Design review of a minibinder against a Roseobacteraceae HEPN domain protein

The binder covers a long surface on the MAE-28990/MAE-18760-like HEPN domain-containing protein from Roseobacteraceae. Part of that surface is a face of helices, where aliphatic side chains lie among histidines and charged residues, and the rest is a neighboring set of strands. All structures and binding effects described here come from a model, and experiments might show something different.

Target sequence: MTQNMTDQSEAPGTIAEMKEAVGSLFMLWSRVEADLVKALAELSGPPKADTPHGIGRTLAAWKALHEDIAGRGTDHLEVVCALHGHLAGALRVRNAIAHGLESYGIAGSDGSGEAYFQCRLKDAPEVITLRHLKACLSRLAGARMHISRLTYAALHPGERGLQSLYDDVTDLMRRHED

Starting binder sequence: MREVYENFKAMLKRNKKEWKKAIKRLEKVLKRQKESGGPKEFIGIVEMLIASFKKLIAEGEKELKALKKAADEQ

Here is the predicted structure of the unmutated complex.
Amino acid sequence: MTQNMTDQSEAPGTIAEMKEAVGSLFMLWSRVEADLVKALAELSGPPKADTPHGIGRTLAAWKALHEDIAGRGTDHLEVVCALHGHLAGALRVRNAIAHGLESYGIAGSDGSGEAYFQCRLKDAPEVITLRHLKACLSRLAGARMHISRLTYAALHPGERGLQSLYDDVTDLMRRHED
Amino acid sequence: MREVYENFKAMLKRNKKEWKKAIKRLEKVLKRQKESGGPKEFIGIVEMLIASFKKLIAEGEKELKALKKAADEQ
């Protein structure tokens, strides 16, 4: 085989999938950032100061605002912290690719293995396989709904009547998804 | 390939520690919310996050085995 493995027209299918997944990751993060900015505006009211710059600062501001509203030691804040950690992990994957990429390859001596990126962020190694990246995409897509639901919960603590309506709609949607 | 495997292993070890901690904390939240009759929507968020962290662990361990096999074949 004399073909150049870096040629896009001759790249193995897993490398092509990797490139597509990277593009999807960046596009999806743009949507998640917009969701976070919307949540910040809904929680704090109209903008009163400079908006956060960049995804990382926006995510941090989002968590801090929930802490201010819900208070430390609440179940609400515990859930926000868990979602924050989940999103921060996915952001670390995006940042490793964007800023820390050192090499890439295919696992397996015969070229049949999975594509991967070998990265480094702040002296910590990060290895991003195609499977890991696809899992990251799936979880980011699923997480978007939780951002808006947590905004509603923060603004309506203990509203039994509205919660009852939400419970009815949520139960209907879950039966359809099953 | 050995280096890729070792780097993935180190990364997974760091991540699993945090994911297991998150699961443990979320399971306590879930228990409290179910016992107190907390909102179903909130309980749903907690359940989906627990499942998501568990899936991250399972997928990471599966990938570690695949990378070890690739490294051992060199």
């Amino acid at each position: 085989m004399t073909q150049n493995m870096t040629d896009q027209s001759e790249a193995p299918g897993t490398i092509a999938e990797m490139k597509e997944a990277v593009g999807s990751l960046f596009m999806l993060w743009s949507r998640v950032e917009a969701d976070l900015v919307k949540a910040l505006a809904e929680l704090s009211g109209p903008p009163k100061a400079d908006t956060p710059h960049g995804i990382g600062r926006t995510l941090a501001a989002w968590k801090a605002l929930h802490e201010d509203i819900a208070g430390r030691g609440t179940d609400h804040l515990e859930v926000v912290c868990a979602l924050h950690g989940h999103l921060a992990g996915a952001l670390r994957v995006r940042n490793a690719i964007a800023h820390g990429l050192e090499s890439y390859g295919i696992a397996g001596s015969d070229g049949s293995g999975e594509a991967y990126f070998q990265c480094r962020l702040k002296d910590a190694p990060e290895v991003i396989t195609l499977r890991h990246l696809k899992a990251c995409l799936s979880r980011l897509a699923g997480a978007r709904m939780h951002i808006s639901r947590l905004t509603y919960a923060a603004l309506h603590p203990g509203e039994r009547g509205l919660q009852s309506l939400y419970d009815d709609v949520t139960d209907l949607m879950r039966r359809h998804e099953d | 390939m050995r280096e890729v495997y070792e780097n993935f292993k180190a990364m997974l070890k760091r991540n699993k520690k945090e994911w297991k901690k998150a699961i443990k904390r979320l399971e306590k939240v879930l228990k409290r919310q179910k016992e107190s009759g907390g909102p179903k929507e909130f309980i749903g968020i907690v359940e989906m996050l627990i499942a998501s962290f568990k899936k991250l662990i399972a997928e990471g361990e599966k990938e570690l085995k695949a990378l070890k096999k690739a490294a051992d074949e060199q």

The binder has 74 residues in two helices. Helix 1 begins over the target's strands, around Y116 and V127, and ends beside its D75 and E78. Helix 2 runs back past the target's V79, L83 and H146 toward its T129 and A107. Each round makes one mutation in the template, meaning the best design so far.

The first round makes R32→K near the end of helix 1, and predicted binding is far weaker. The arginine forms a salt bridge with target D75, whereas the lysine variant cannot be placed on the target with any confidence. Since the charge is unchanged, the reach of arginine or the hydrogen-bonding geometry of its guanidinium group probably matters. The starting design remains the template.

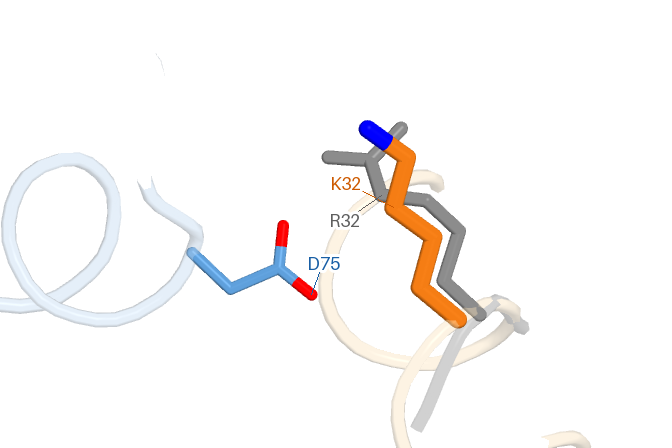
R32→K beside target D75, with the designs superimposed, the old side chain in gray, the new one in orange and the target in blue. Dashes in these pictures mark polar contacts in a single prediction; the text counts only contacts that most of the models share.

Next comes K55→N in helix 2, and predicted affinity rises. The lysine has no lasting contact with the target, while the asparagine rests against target R139. A short, neutral side chain is plausibly a better neighbor for an arginine than another positive charge. N55 becomes part of the template.

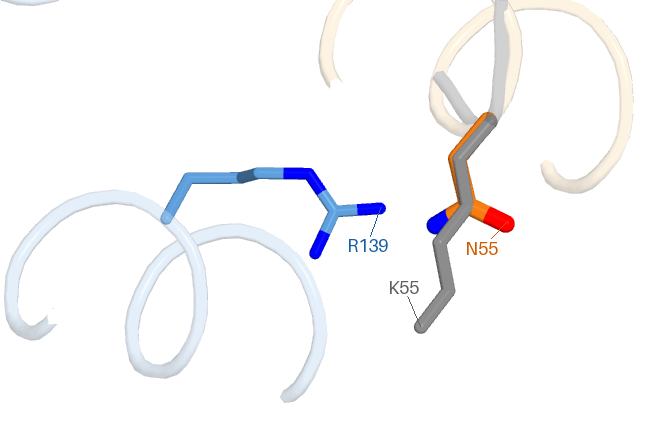
K55→N, shown with target R139.

L49→E, also in helix 2, is predicted to destabilize the complex severely. The leucine lies against target L83 and H146. Glutamate keeps those neighbors and adds hydrogen bonds to target H86 and H146, but these apparently do not repay the cost of taking a carboxylate out of water and setting it beside a leucine. Farther away, binder N7 loses its hydrogen bond to target Q118, and binder R14 loses both its hydrogen bond to the target's P125 backbone and its salt bridge with E126. The template keeps L49.

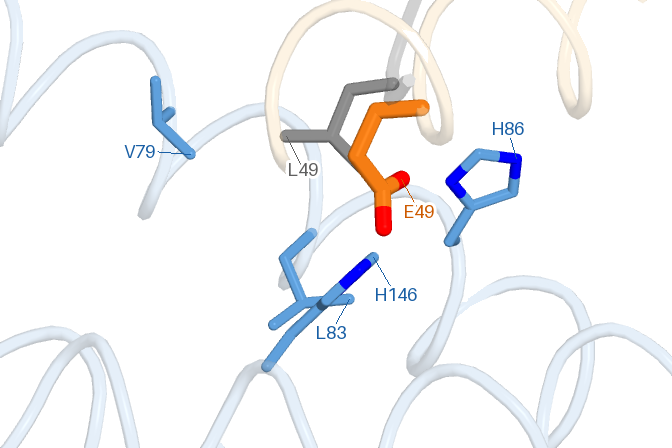
L49→E among target V79, L83, H86 and H146.

With E63→S, where helix 2 meets the target's strands, predicted binding is stronger. The glutamate hydrogen bonds to target T129 and touches R131, but sits close to the like charge of target E114. Serine keeps the bond to T129 and makes one to E114 as well, so the likely gain is the exchange of a repulsion for an attraction. Binder L56 also settles against target A135, and binder E59 against R131 and A135. The polar links of binder N7 and R14 that vanish in the previous round vanish here too, which suggests they are dispensable. S63 is carried forward.

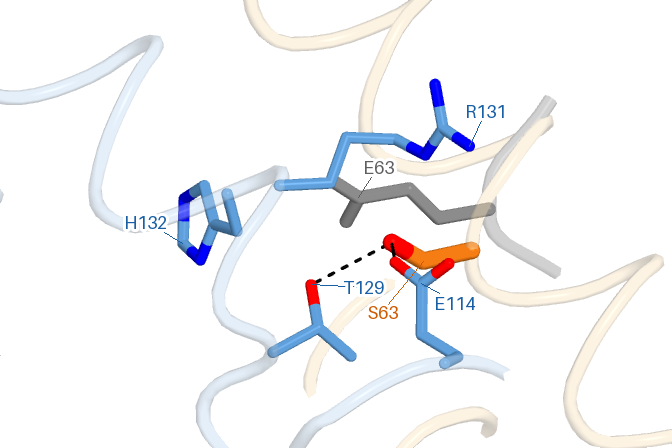
E63→S with target E114, T129, R131 and H132.

The following round tries N7→M early in helix 1, and predicted affinity is about the same. The asparagine touches target P125, and methionine extends that contact to V127. Binder M11 gives up V127 in turn, so one methionine may simply be taking over from another. The template retains N7.

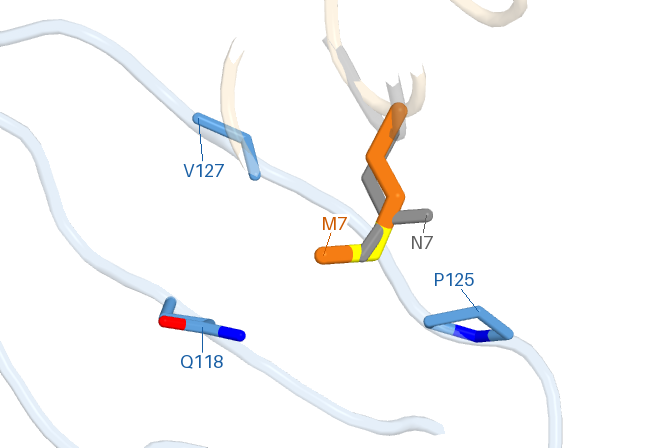
N7→M near target Q118, P125 and V127.

A70→Y, near the end of helix 2, is predicted to be harmless but no real help. Alanine meets target A107, and the tyrosine spreads onward to G108 and G113. Glycines have no side chains to enclose a ring, which may be why the extra contact is worth so little. The mutation is not kept.

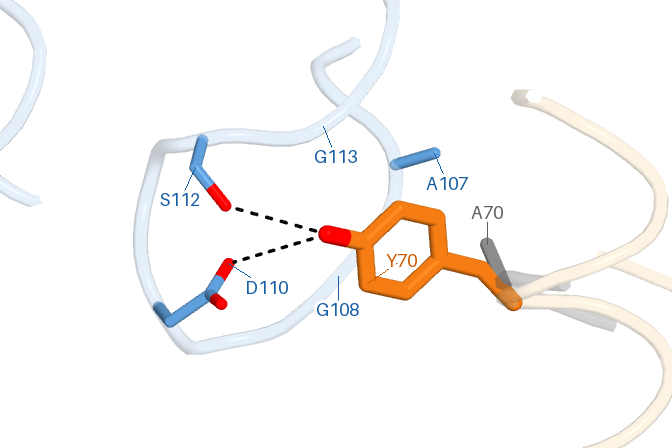
A70→Y alongside target A107, G108, D110, S112 and G113.

Early in helix 2, I45→Y is predicted to diminish binding greatly. The isoleucine fits against target H146 and L150. Tyrosine hydrogen bonds to H146 and reaches target V79 and V169, but leaves L150. Its binder neighbors suffer too: F42 parts from target L150, M48 from H146, and L49 from L83. The ring seems too bulky for this spot, prying apart a hydrophobic cluster that is worth more than the new bond. I45 stays.

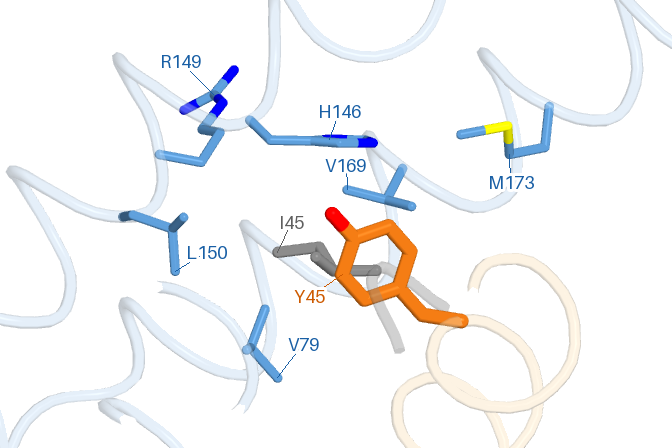
I45→Y among target V79, H146, R149, L150, V169 and M173.

K62→E in helix 2 leaves predicted binding essentially unchanged. The lysine lies against target R131, with the like charges close together. Glutamate removes that repulsion and still touches the arginine, but forms no salt bridge with it, which may explain why reversing the charge earns nothing. The template keeps K62.

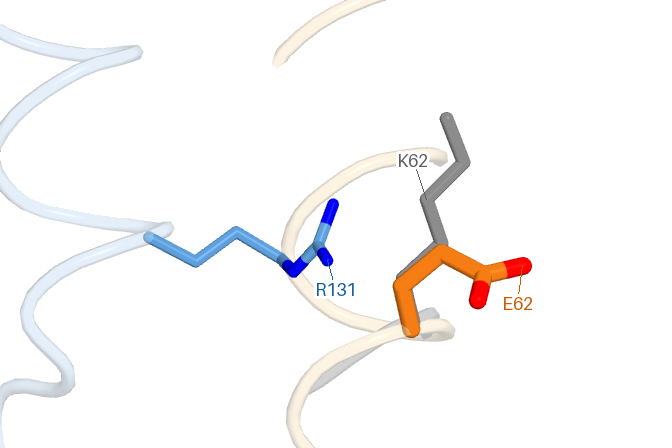
K62→E next to target R131.

At the same position, K62→A gives about the same predicted affinity as the template. Alanine, like the lysine, touches target R131. Positive, negative and small neutral side chains thus fare alike, suggesting that charge here contributes little. The lysine again remains.

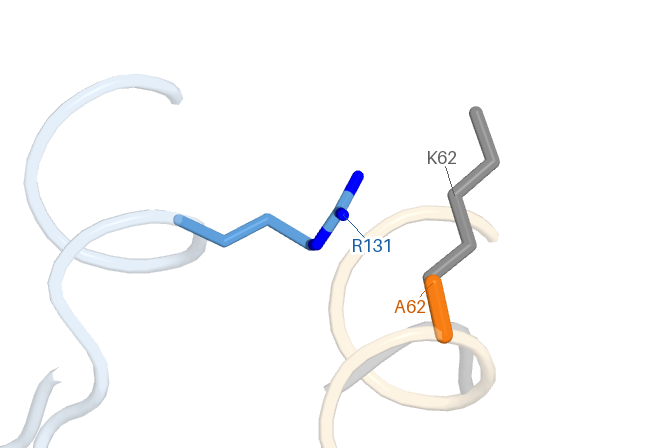
K62→A next to target R131.

F42→Y, near the start of helix 2, is predicted to have little effect on binding. Phenylalanine nestles among target D75, H76, V79 and L150. Of these, tyrosine keeps only V79 while adding A153, and binder I45 loses touch with target L150. The contacts do not explain why these losses are tolerated. F42 stays in the template.

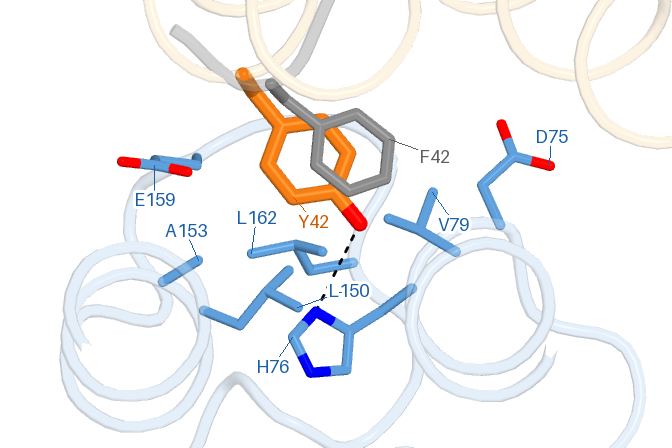
F42→Y with nearby target residues, including D75, H76, V79, L150 and A153.

In the loop between the binder's helices, P39→W leaves predicted affinity roughly level. Proline only grazes target G161, whereas tryptophan lies against target Y152, A153, R160 and Q163. The larger footprint might be offset by the loss of proline's stiffening of the loop, though the contacts alone cannot say. The mutation is set aside.

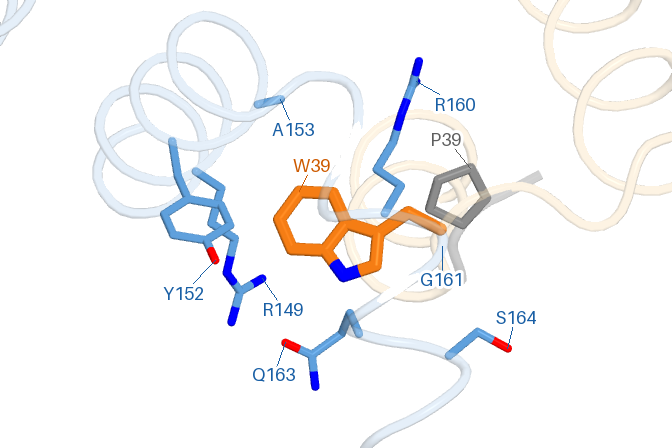
P39→W with nearby target residues, including Y152, A153, R160, G161 and Q163.

M48→Y in helix 2 is predicted to boost binding. Methionine contacts only target H146. Tyrosine keeps that contact, covers target R139, G142 and A143, and hydrogen bonds to the backbone of R139 and G142. Glycine and alanine leave a helix surface open, so there is probably room for the ring to lie close and bring its hydroxyl to the main chain. Y48 joins N55 and S63 in the template.

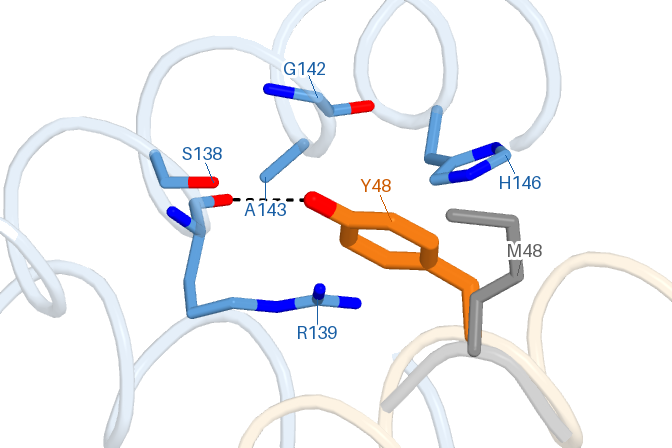
M48→Y against target S138, R139, G142, A143 and H146.

The next round makes L26→Y in helix 1, and predicted affinity falls steeply. Leucine sits against target V79 and A82. The tyrosine variant docks in another way, with the new residue against target A98 and L101 and hydrogen bonded to the backbone of I97, G100 and L101. These bonds belong to a different arrangement and do not add to the original interface, which likely has no space for the ring. L26 is retained.

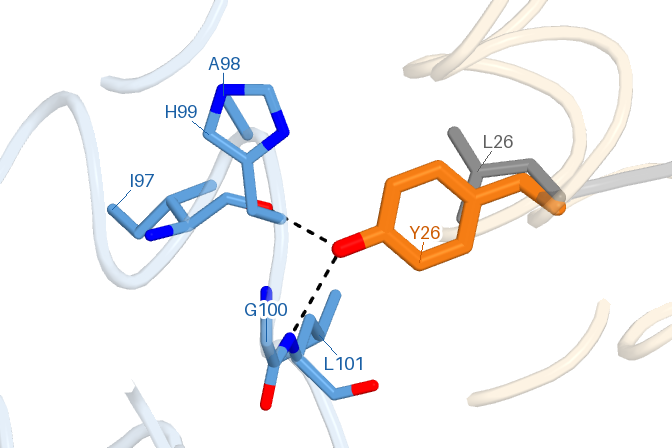
L26→Y with target I97, A98, H99, G100 and L101, the binders superimposed.

E3→V, at the start of helix 1, is predicted to be neither helpful nor harmful. The glutamate just brushes target Q118, and valine makes no consistent contact, so there appears to be little to gain or lose. The template is unchanged.

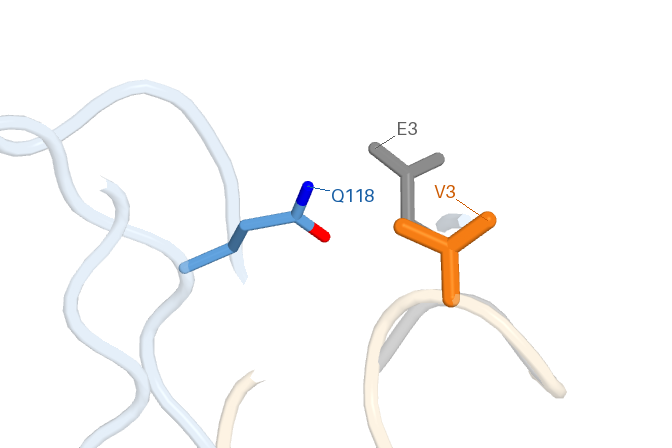
E3→V near target Q118.

Late in helix 2, L67→E is predicted to be very harmful. The leucine leans against target E114, and with glutamate in its place no reliable bound arrangement emerges. A plausible cause is repulsion from E114, the same kind of charge pairing that E63→S removes, although losing the leucine's nonpolar bulk could also contribute. L67 stays.

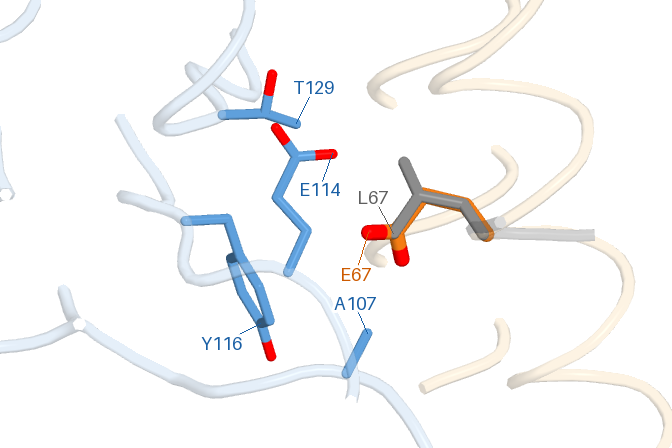
L67→E with target A107, E114, Y116 and T129.

Back in helix 1, R32→W makes predicted binding much weaker. The salt bridge to target D75 is gone, the tryptophan finds no stable partner, and the binder adopts a different placement. Together with the lysine result, this suggests that neither charge alone nor a large flat side chain can replace the pairing of arginine with aspartate. The template keeps R32.

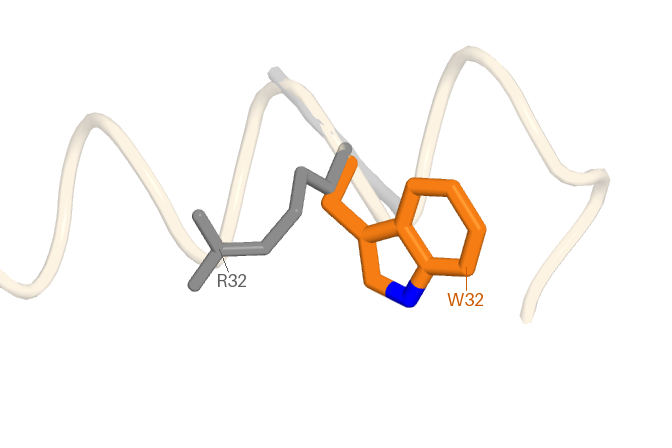
R32→W, shown with the binders superimposed.

With F8→M in helix 1, predicted affinity hardly moves. Phenylalanine touches target V127 and T129, and methionine only V127. Elsewhere, binder L49 picks up target H86, while binder W19 and L67 lose target H132 and E114, respectively. A flexible hydrophobic side chain against V127 seems to be enough. F8 remains.

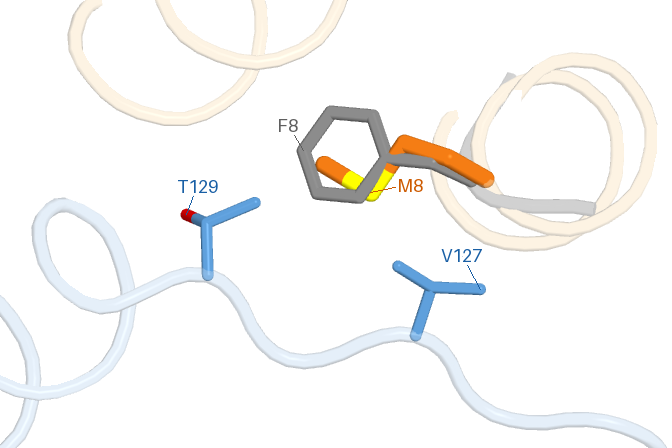
F8→M beside target V127 and T129.

P39→S, in the connecting loop, is predicted to leave the complex about as stable as before. In this template the proline has no persistent target contact, and serine reaches target R160. As with tryptophan, new contact from the loop brings no clear benefit, so the position is probably peripheral. The mutation is not carried forward.

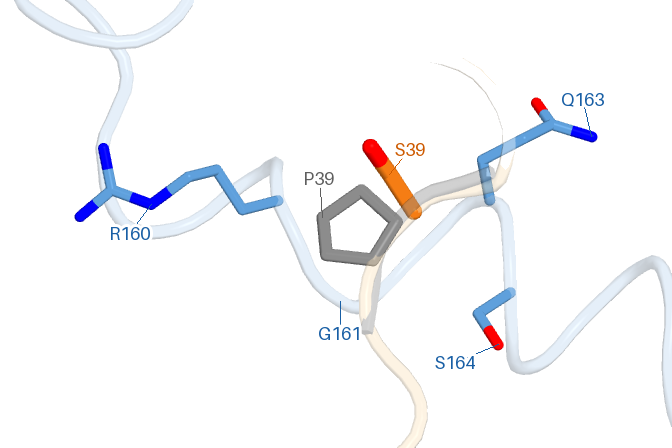
P39→S near target R160, G161, Q163 and S164.

The best design overall carries M48→Y, K55→N and E63→S, all in helix 2. Its predicted binding is far stronger than that of the starting design, and its interface is modelled with confidence.

Final binder sequence: MREVYENFKAMLKRNKKEWKKAIKRLEKVLKRQKESGGPKEFIGIVEYLIASFKNLIAEGEKSLKALKKAADEQ

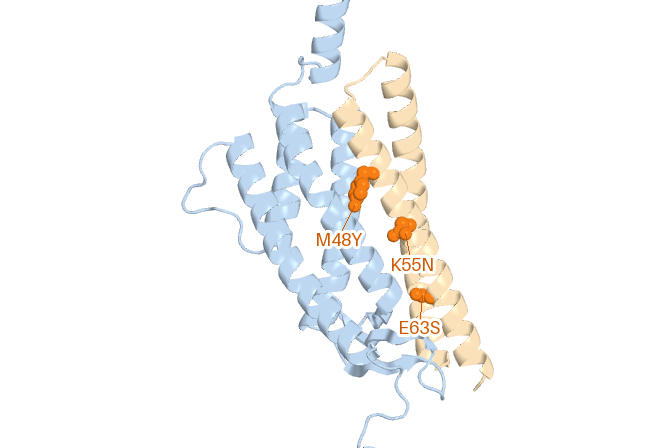
The whole final complex, with the target in pale blue, the binder in pale orange and the mutated side chains Y48, N55 and S63 as orange spheres.

On the helical face of this target, the predictions favor an arginine at binder position 32 to pair with target D75, and aliphatic side chains at binder positions 26, 45 and 49 against target V79, A82, L83, H146 and L150. They favor a tyrosine at position 48, where it can reach the target's backbone at R139 and G142, and a neutral asparagine at 55 beside R139. On the strands, they favor a small hydrogen-bonding residue at binder position 63, between target E114 and T129, with leucine kept at 67. Either phenylalanine or methionine serves at position 8, and either phenylalanine or tyrosine at 42.

The predictions argue against replacing binder R32, even with lysine, against tyrosine at 26 or 45, and against glutamate in the hydrophobic patch at 49 or near target E114 at 63 and 67. Binder positions 3, 7, 39, 62 and 70 accept the mutations tried without predicted gain, even where those add contact. Throughout, the predictions favor side chains that suit the local space and charge over those that merely touch more of the target.